# Nanobody substitutions against a fructose phosphotransferase

The site on this target, a protein-N(pi)-phosphohistidine--D-fructose phosphotransferase from Vibrionaceae, posed a mixed chemical problem. A strand, a polar loop and neighboring helices placed backbone groups, charges and leucine side chains close together, each calling for a different kind of partner. All structures and binding effects described here were computed and await experimental testing.

Target sequence: MRIVAITACPTGIAHTYMAADKLTETAKKLGITIKVETQGAMGIENRLTEQDVERADIVILAADINVEQSDRFNKHRCLEVSIQDALQHPRRIFSQCQQLLLTHQ

Starting nanobody (VHH): QVQLVESGGGLVQPGGSLRLSCVDSRSPFELETGNWYRQAPGKERELVAALSRDGTTKYADSVKGRFTISRDNAKNTVYLQMRDLKPEDTAVYYCNLILEPFRIRLPWGQGTQVTVSS

Modelled complex:
């Protein structure tokens, strides 16, 4: 399972980067391939390429604000979660991703 | 791939009416939010109408009083009733659905063309 994610929050500071780290760490423990782009105060970092998005099974939008360049994801199912959920319940988010893949086969 | 199917577009004279439909028959999930967007040539996609789970609606100022968004939960279908159509309403109309329980934003469909011309 390949996942791409975006984190973004209104302040664009600690929570954006902490959520990205939490998703990355949790995916690693679960054996899930993930790349996380952050849209914080310093702009877009670890930007998802066209190839990253095309190869992804699911997009996670862990964003409390509108995501920049969201048209990249027009042809993908996007799981929308809050920054709080990404910080506190990252394993539940990945469990939801697994359920979505099984439901839409 | 799972894809939304928009329908109901066509060629209509100014002052006419159309009813657009948007359905995802493959999903057992309930509708959290249904949206209709439109995109005219050379313009950005803009929100036209939104319907929330609690029944709250929102409309672009340019369509208030002329367009009505509604849903049929039994058919997993969202409608856009358009009345008193004007040439400036000419666009491709897209629906976008967010479903429960996981807040799944479904992929965009190909849209349905609405053309208002004499």
């Amino acid at each position: 399972m390949r996942i791409v994610a975006i984190t973004a929050c209104p302040t664009g500071i600690a929570h954006t980067y902490m959520a990205a780290d939490k998703l990355t760490e949790t995916a690693k423990k679960l054996g899930i391939t993930i790349k996380v782009e952050t849209q914080g105060a310093m702009g877009i970092e670890n930007r998802l390429t066209e190839q990253d998005v095309e190869r992804a099974d699911i997009v996670i939008l862990a964003a409390d604000i509108n995501v920049e360049q969201s048209d990249r994801f027009n042809k993908h199912r996007c799981l929308e979660v809050s920054i709080q959920d990404a910080l506190q319940h990252p394993r539940r988010i990945f469990s939801q991703c697994q359920q979505l893949l099984l439901t839409h086969q | 791939q799972v894809q939304l199917v928009e329908s109901g577009g066509g060629l209509v004279q100014p002052g006419g009416s159309l009813r657009l439909s948007c359905v995802d028959s493959r999903s057992p999930f309930e509708l959290e939010t249904g949206n209709w967007y439109r995109q005219a040539p050379g313009k950005e996609r803009e929100l036209v109408a939104a319907l929330s789970r609690d029944g709250t609606t929102k409309y672009a100022d340019s369509v208030k009083g002329r367009f009505t968004i509604s849903r049929d939960n039994a058919k997993n279908t969202v409608y856009l009733q358009m009345r008193d159509l004007k040439p400036e309403d000419t666009a491709v109309y897209y629906c976008n659905l967010i479903l429960e329980p996981f807040r799944i934003r479904l992929p965009w469909g190909q849209g349905t063309q609405v053309t208002v011309s004499s």

Residues are numbered sequentially along each chain, not by an antibody scheme. In the starting model, the binder's CDR3 ran along target strand C78–E80, with CDR1 beside a helix and framework W108 hydrogen-bonded to target N74. Every substitution was made in the binder, and each variant was compared with the incumbent, the best design up to that point.

## 1. F29→Y, P101→E, I104→L

With F29→Y, P101→E and I104→L, the variant ranked lower. F29 in CDR1 had rested against target L100 and T103, and I104 in CDR3 against target L79 and L100, while P101 had no consistent partner. The variant could not be placed reliably, so the responsible change was unclear.

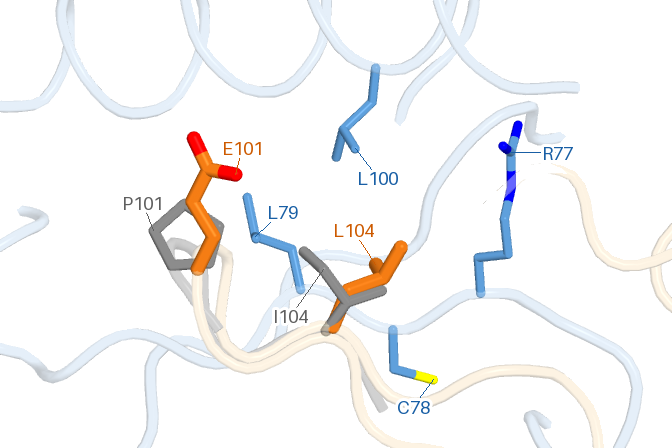
I104→L and P101→E with target R77, C78, L79 and L100; close-ups show old side chains in gray, new ones in orange and target residues in blue. Each close-up shows one of several predicted models, with close polar atoms joined by dashes; the description keeps to bonds found in a majority of the models.

## 2. F102→G

F102→G in CDR3 was predicted to be harmful. The phenyl ring had covered target Q96, Q99 and L100. Glycine removed that nonpolar surface and probably loosened the loop, and no dependable binding geometry emerged.

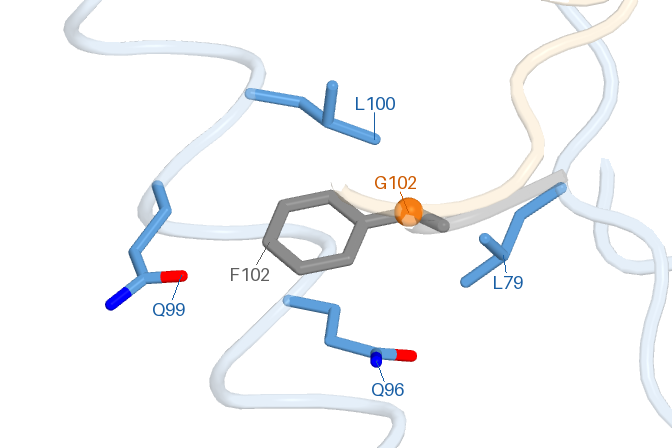
F102→G with target L79, Q96, Q99 and L100.

## 3. P28→I, F29→Y, I104→L

Combining P28→I, F29→Y and I104→L was predicted to be harmless, with about the same rank. CDR1 position 28 stayed clear of the target, and Y29 only grazed target L100 and T103. L104 kept target L100 but exchanged L79 for R77. The starting design remained the incumbent.

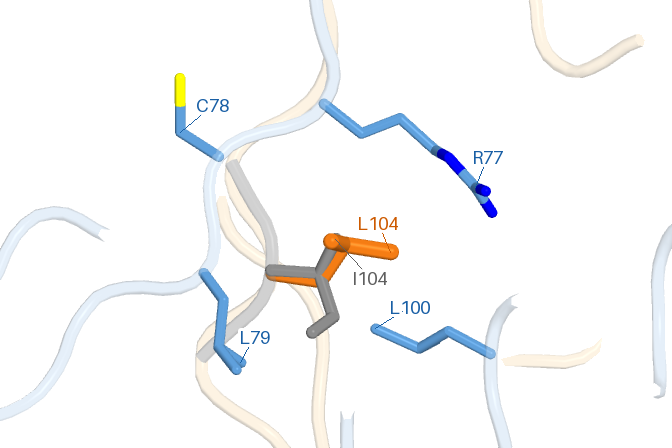
I104→L with target R77, C78, L79 and L100.

## 4. P28→I, F102→G, I104→L

P28→I, F102→G and I104→L gave a poorer predicted binder, whose position on the target was uncertain. Loss of the ring against the target helix was the likely cause, since F102→G had been unfavorable alone and the other two changes were tolerated in variant 3.

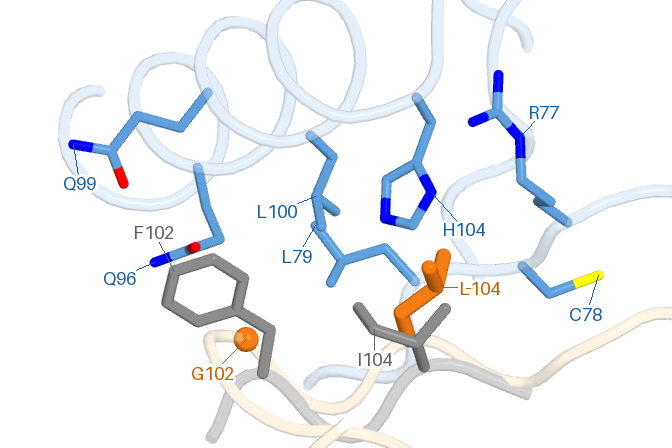
I104→L and F102→G with target R77, C78, L79, Q96, Q99, L100 and H104.

## 5. P107→S

The P107→S variant was predicted to bind worse. This CDR3 proline had nestled against target K75, H76 and R77, and serine yielded no well-defined complex. Proline probably supplied both a compact nonpolar surface and a restrained backbone next to W108.

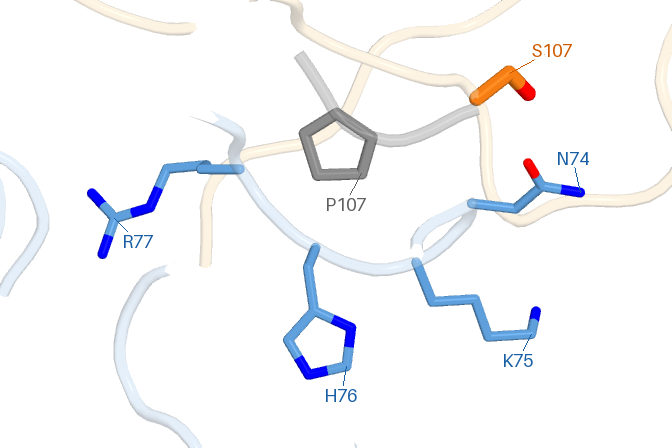
P107→S, overlaid on the earlier design's pose, with target N74, K75, H76 and R77.

## 6. P28→I, E100→G, I104→L

P28→I, E100→G and I104→L together ranked higher, and this variant became the incumbent. L104 again lay against target R77 and L100, while binder positions 28 and 100 made no lasting contact before or after. Glycine may have eased the CDR3 conformation, but its effect was not isolated.

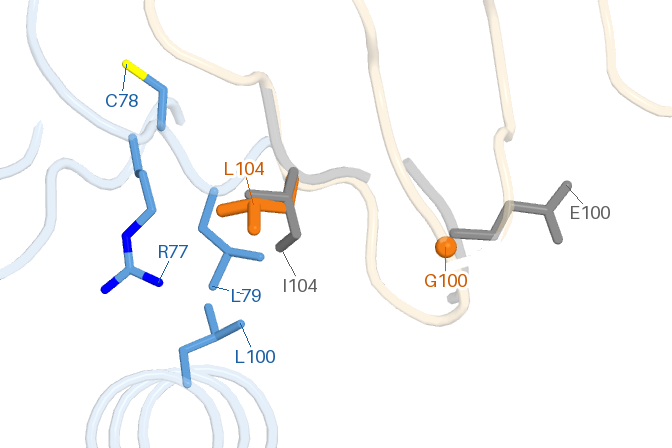
I104→L and E100→G with target R77, C78, L79 and L100.

## 7. P107→N

P107→N was predicted to be very harmful. The proline's fit against target K75–R77 gave way to an unresolved arrangement. Like serine, asparagine is polar and more flexible, again suggesting that the ring mattered more here than hydrogen-bonding capacity.

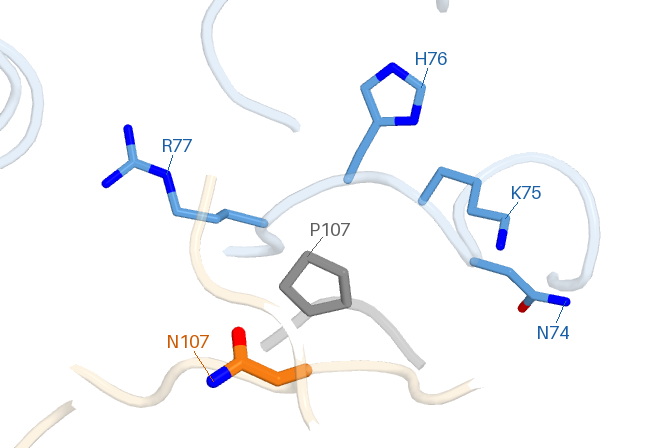
P107→N, overlaid on the earlier design's pose, with target N74, K75, H76 and R77.

## 8. I98→A

The I98→A variant ranked far lower. I98 in CDR3 had only brushed target E80, yet the alanine variant could not be positioned with confidence. So marginal a contact did not explain the loss; the side chain may have supported the loop itself.

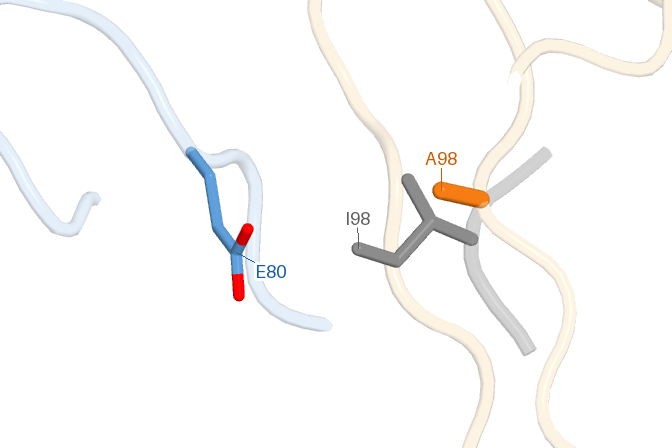
I98→A with target E80.

## 9. R103→V

With R103→V, the design was predicted to bind much worse and lacked a reliable placement. R103 in CDR3 had lain against target E80, forming a salt bridge and a hydrogen bond between backbones. Valine could in principle keep the backbone bond, so the missing charge and reach were the likelier causes.

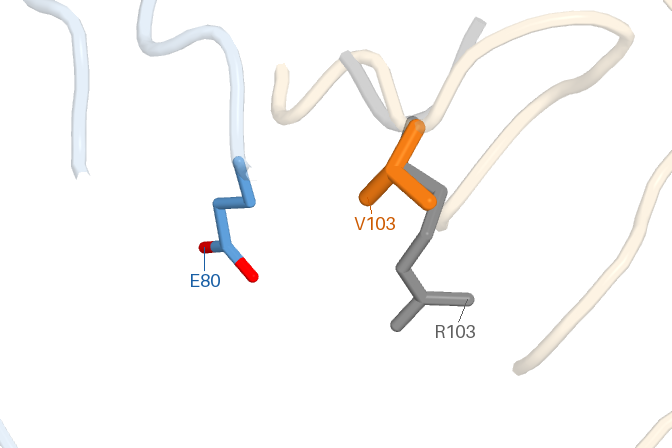
R103→V with target E80.

## 10. E30→S, G34→P, R103→G

E30→S, G34→P and R103→G produced a far poorer predicted binder with no settled orientation. Neither CDR1 position had engaged the target consistently, whereas glycine removed the arginine paired with target E80. That loss agreed with variant 9, although proline might also have strained the nanobody fold.

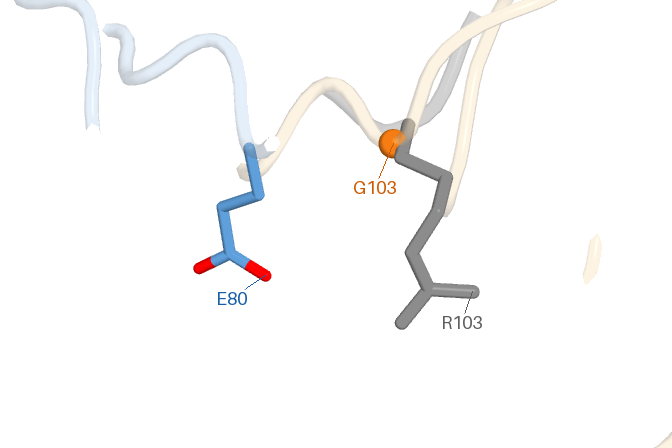
R103→G with target E80.

## 11. I98→V, F102→H, R105→V

The combination of I98→V, F102→H and R105→V ranked far lower. In the incumbent, I98 skimmed target E80, and F102 met target L79 as well as Q96, Q99 and L100. R105 in CDR3 bonded through its backbone to target C78 and formed a salt bridge with E80. A more polar ring and a lost charge could each have hurt, but the ill-defined model could not separate the three changes.

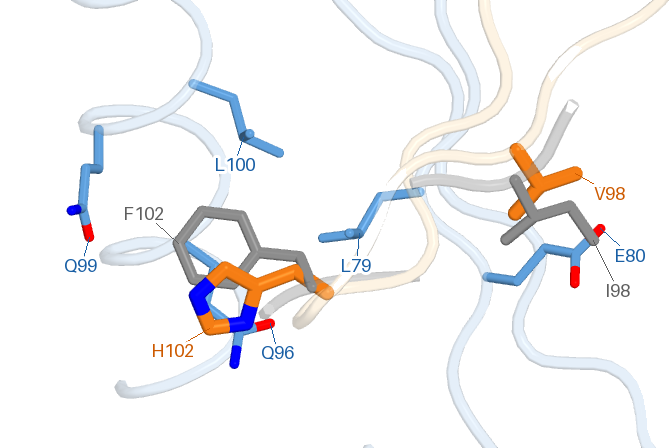
F102→H and I98→V with target L79, E80, Q96, Q99 and L100.

## 12. R105→F

R105→F alone was predicted to be strongly harmful. No convincing complex replaced the arginine's interactions with target C78 and E80. Phenylalanine kept the bulk but lacked flexibility, charge and side-chain hydrogen-bond donors, so size was apparently insufficient.

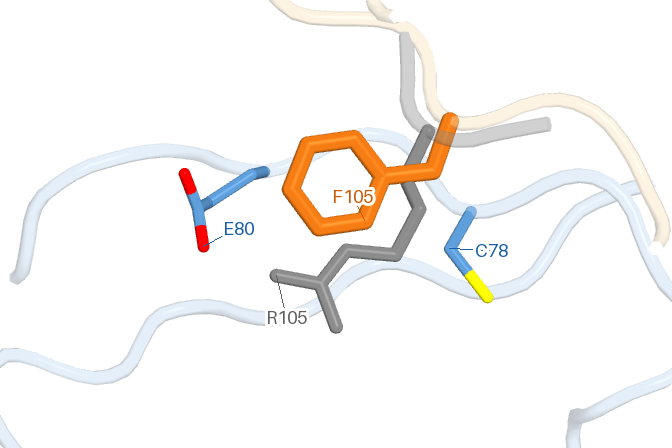
R105→F with target C78 and E80.

## 13. I98→T

I98→T was predicted to be helpful and was carried forward. Threonine, like isoleucine, made only glancing contact with target E80, which left the gain unexplained. It keeps the β-branch that alanine lacked and adds a hydroxyl, possibly suiting both the loop and the nearby charge. Valine, also branched, had been tested only alongside other changes.

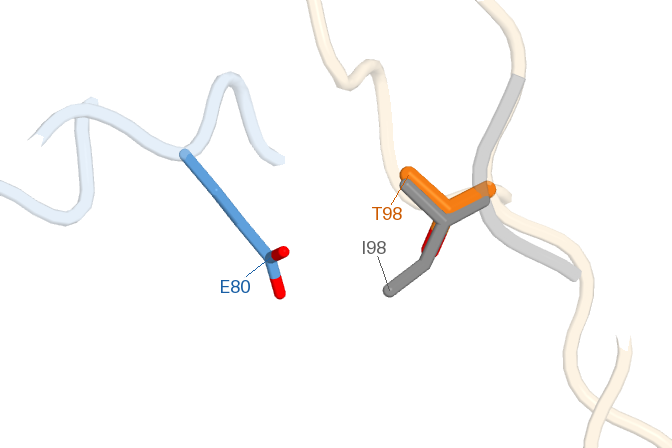
I98→T with target E80.

## 14. F29→Y, P101→E, L106→V

F29→Y, P101→E and L106→V gave a far better predicted binder, which replaced the incumbent. Y29 rested on target L100 as F29 had, and position 101 still had no regular partner. In CDR3, V106 gave up leucine's faint contact with target H76, and F102 lost target Q99.

These contacts did not account for the gain. F29→Y and P101→E had also appeared in the lower-ranked variant 1, so either L106→V or the altered background may have mattered.

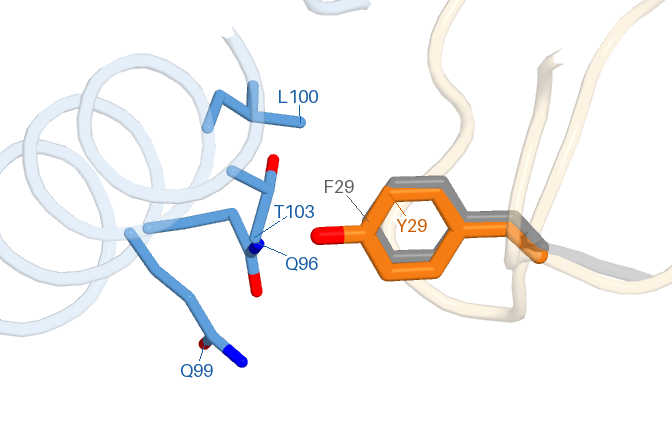
F29→Y with target Q96, Q99, L100 and T103.

## 15. Y29→R, F102→S, P107→E

With Y29→R, F102→S and P107→E, the variant ranked far lower and found no clear binding mode. It lost the rings that had met target L100 (Y29), L79, Q96 and L100 (F102), and K75–R77 (P107). Glutamate might have complemented that basic loop, but any benefit was hidden in the combined result.

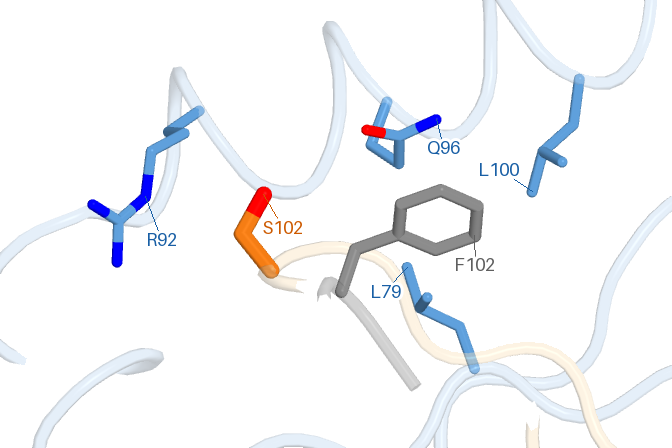
F102→S, overlaid on the earlier design's pose, with target L79, R92, Q96 and L100.

## 16. R105→T

The R105→T variant was predicted to bind much worse, and its placement was uncertain. By now R105 no longer formed a salt bridge with target E80. It lay along C78 and E80, kept its backbone bond to C78 and hydrogen-bonded to the backbone of target F73. Threonine was probably too short to do the same, suggesting that arginine offered reach and hydrogen bonding as well as charge.

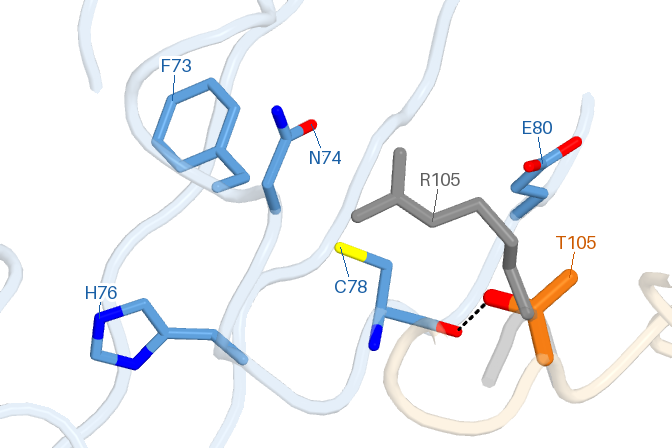
R105→T with target F73, N74, H76, C78 and E80.

## The resulting design

Variant 14 was the best overall and ranked far higher than the start, although its predicted interface was only moderately confident. It carried P28→I, F29→Y, I98→T, E100→G, P101→E, I104→L and L106→V.

Final sequence: QVQLVESGGGLVQPGGSLRLSCVDSRSIYELETGNWYRQAPGKERELVAALSRDGTTKYADSVKGRFTISRDNAKNTVYLQMRDLKPEDTAVYYCNLTLGEFRLRVPWGQGTQVTVSS

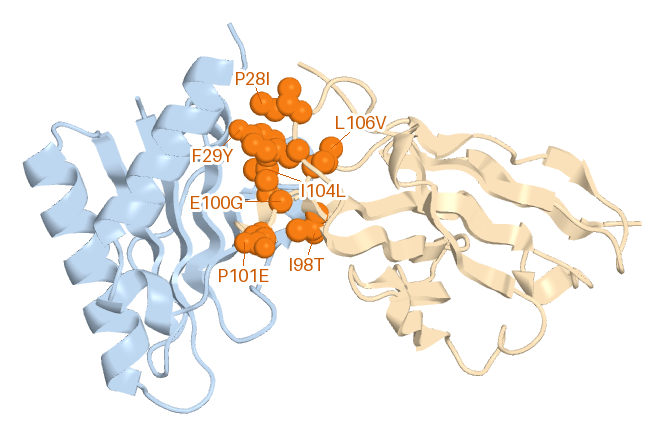
The whole final complex, with the target in pale blue, the binder in pale orange and side chains that differ from the start as orange spheres.

## What the predictions favored

The predictions favored a CDR3 paired backbone to backbone with target C78 and E80, with arginine at binder positions 103 and 105. R103 supplied the salt bridge to target E80, and R105 reached the target F73 backbone. They also favored a nonpolar aromatic ring at binder 102 against target L79, Q96 and L100, and proline at 107 against the target K75–R77 loop. Binder W108 held target N74 but was never varied.

Around target L100, the models accepted leucine or isoleucine at binder 104 and phenylalanine or tyrosine at 29, with I28 meeting target T103 in the final design. Threonine was preferred at binder 98. The changes to avoid were uncharged replacements for either arginine, small or polar residues at 102, polar residues at 107 and alanine at 98. All the predicted gains preserved the central contacts and included changes at positions with little or no target contact.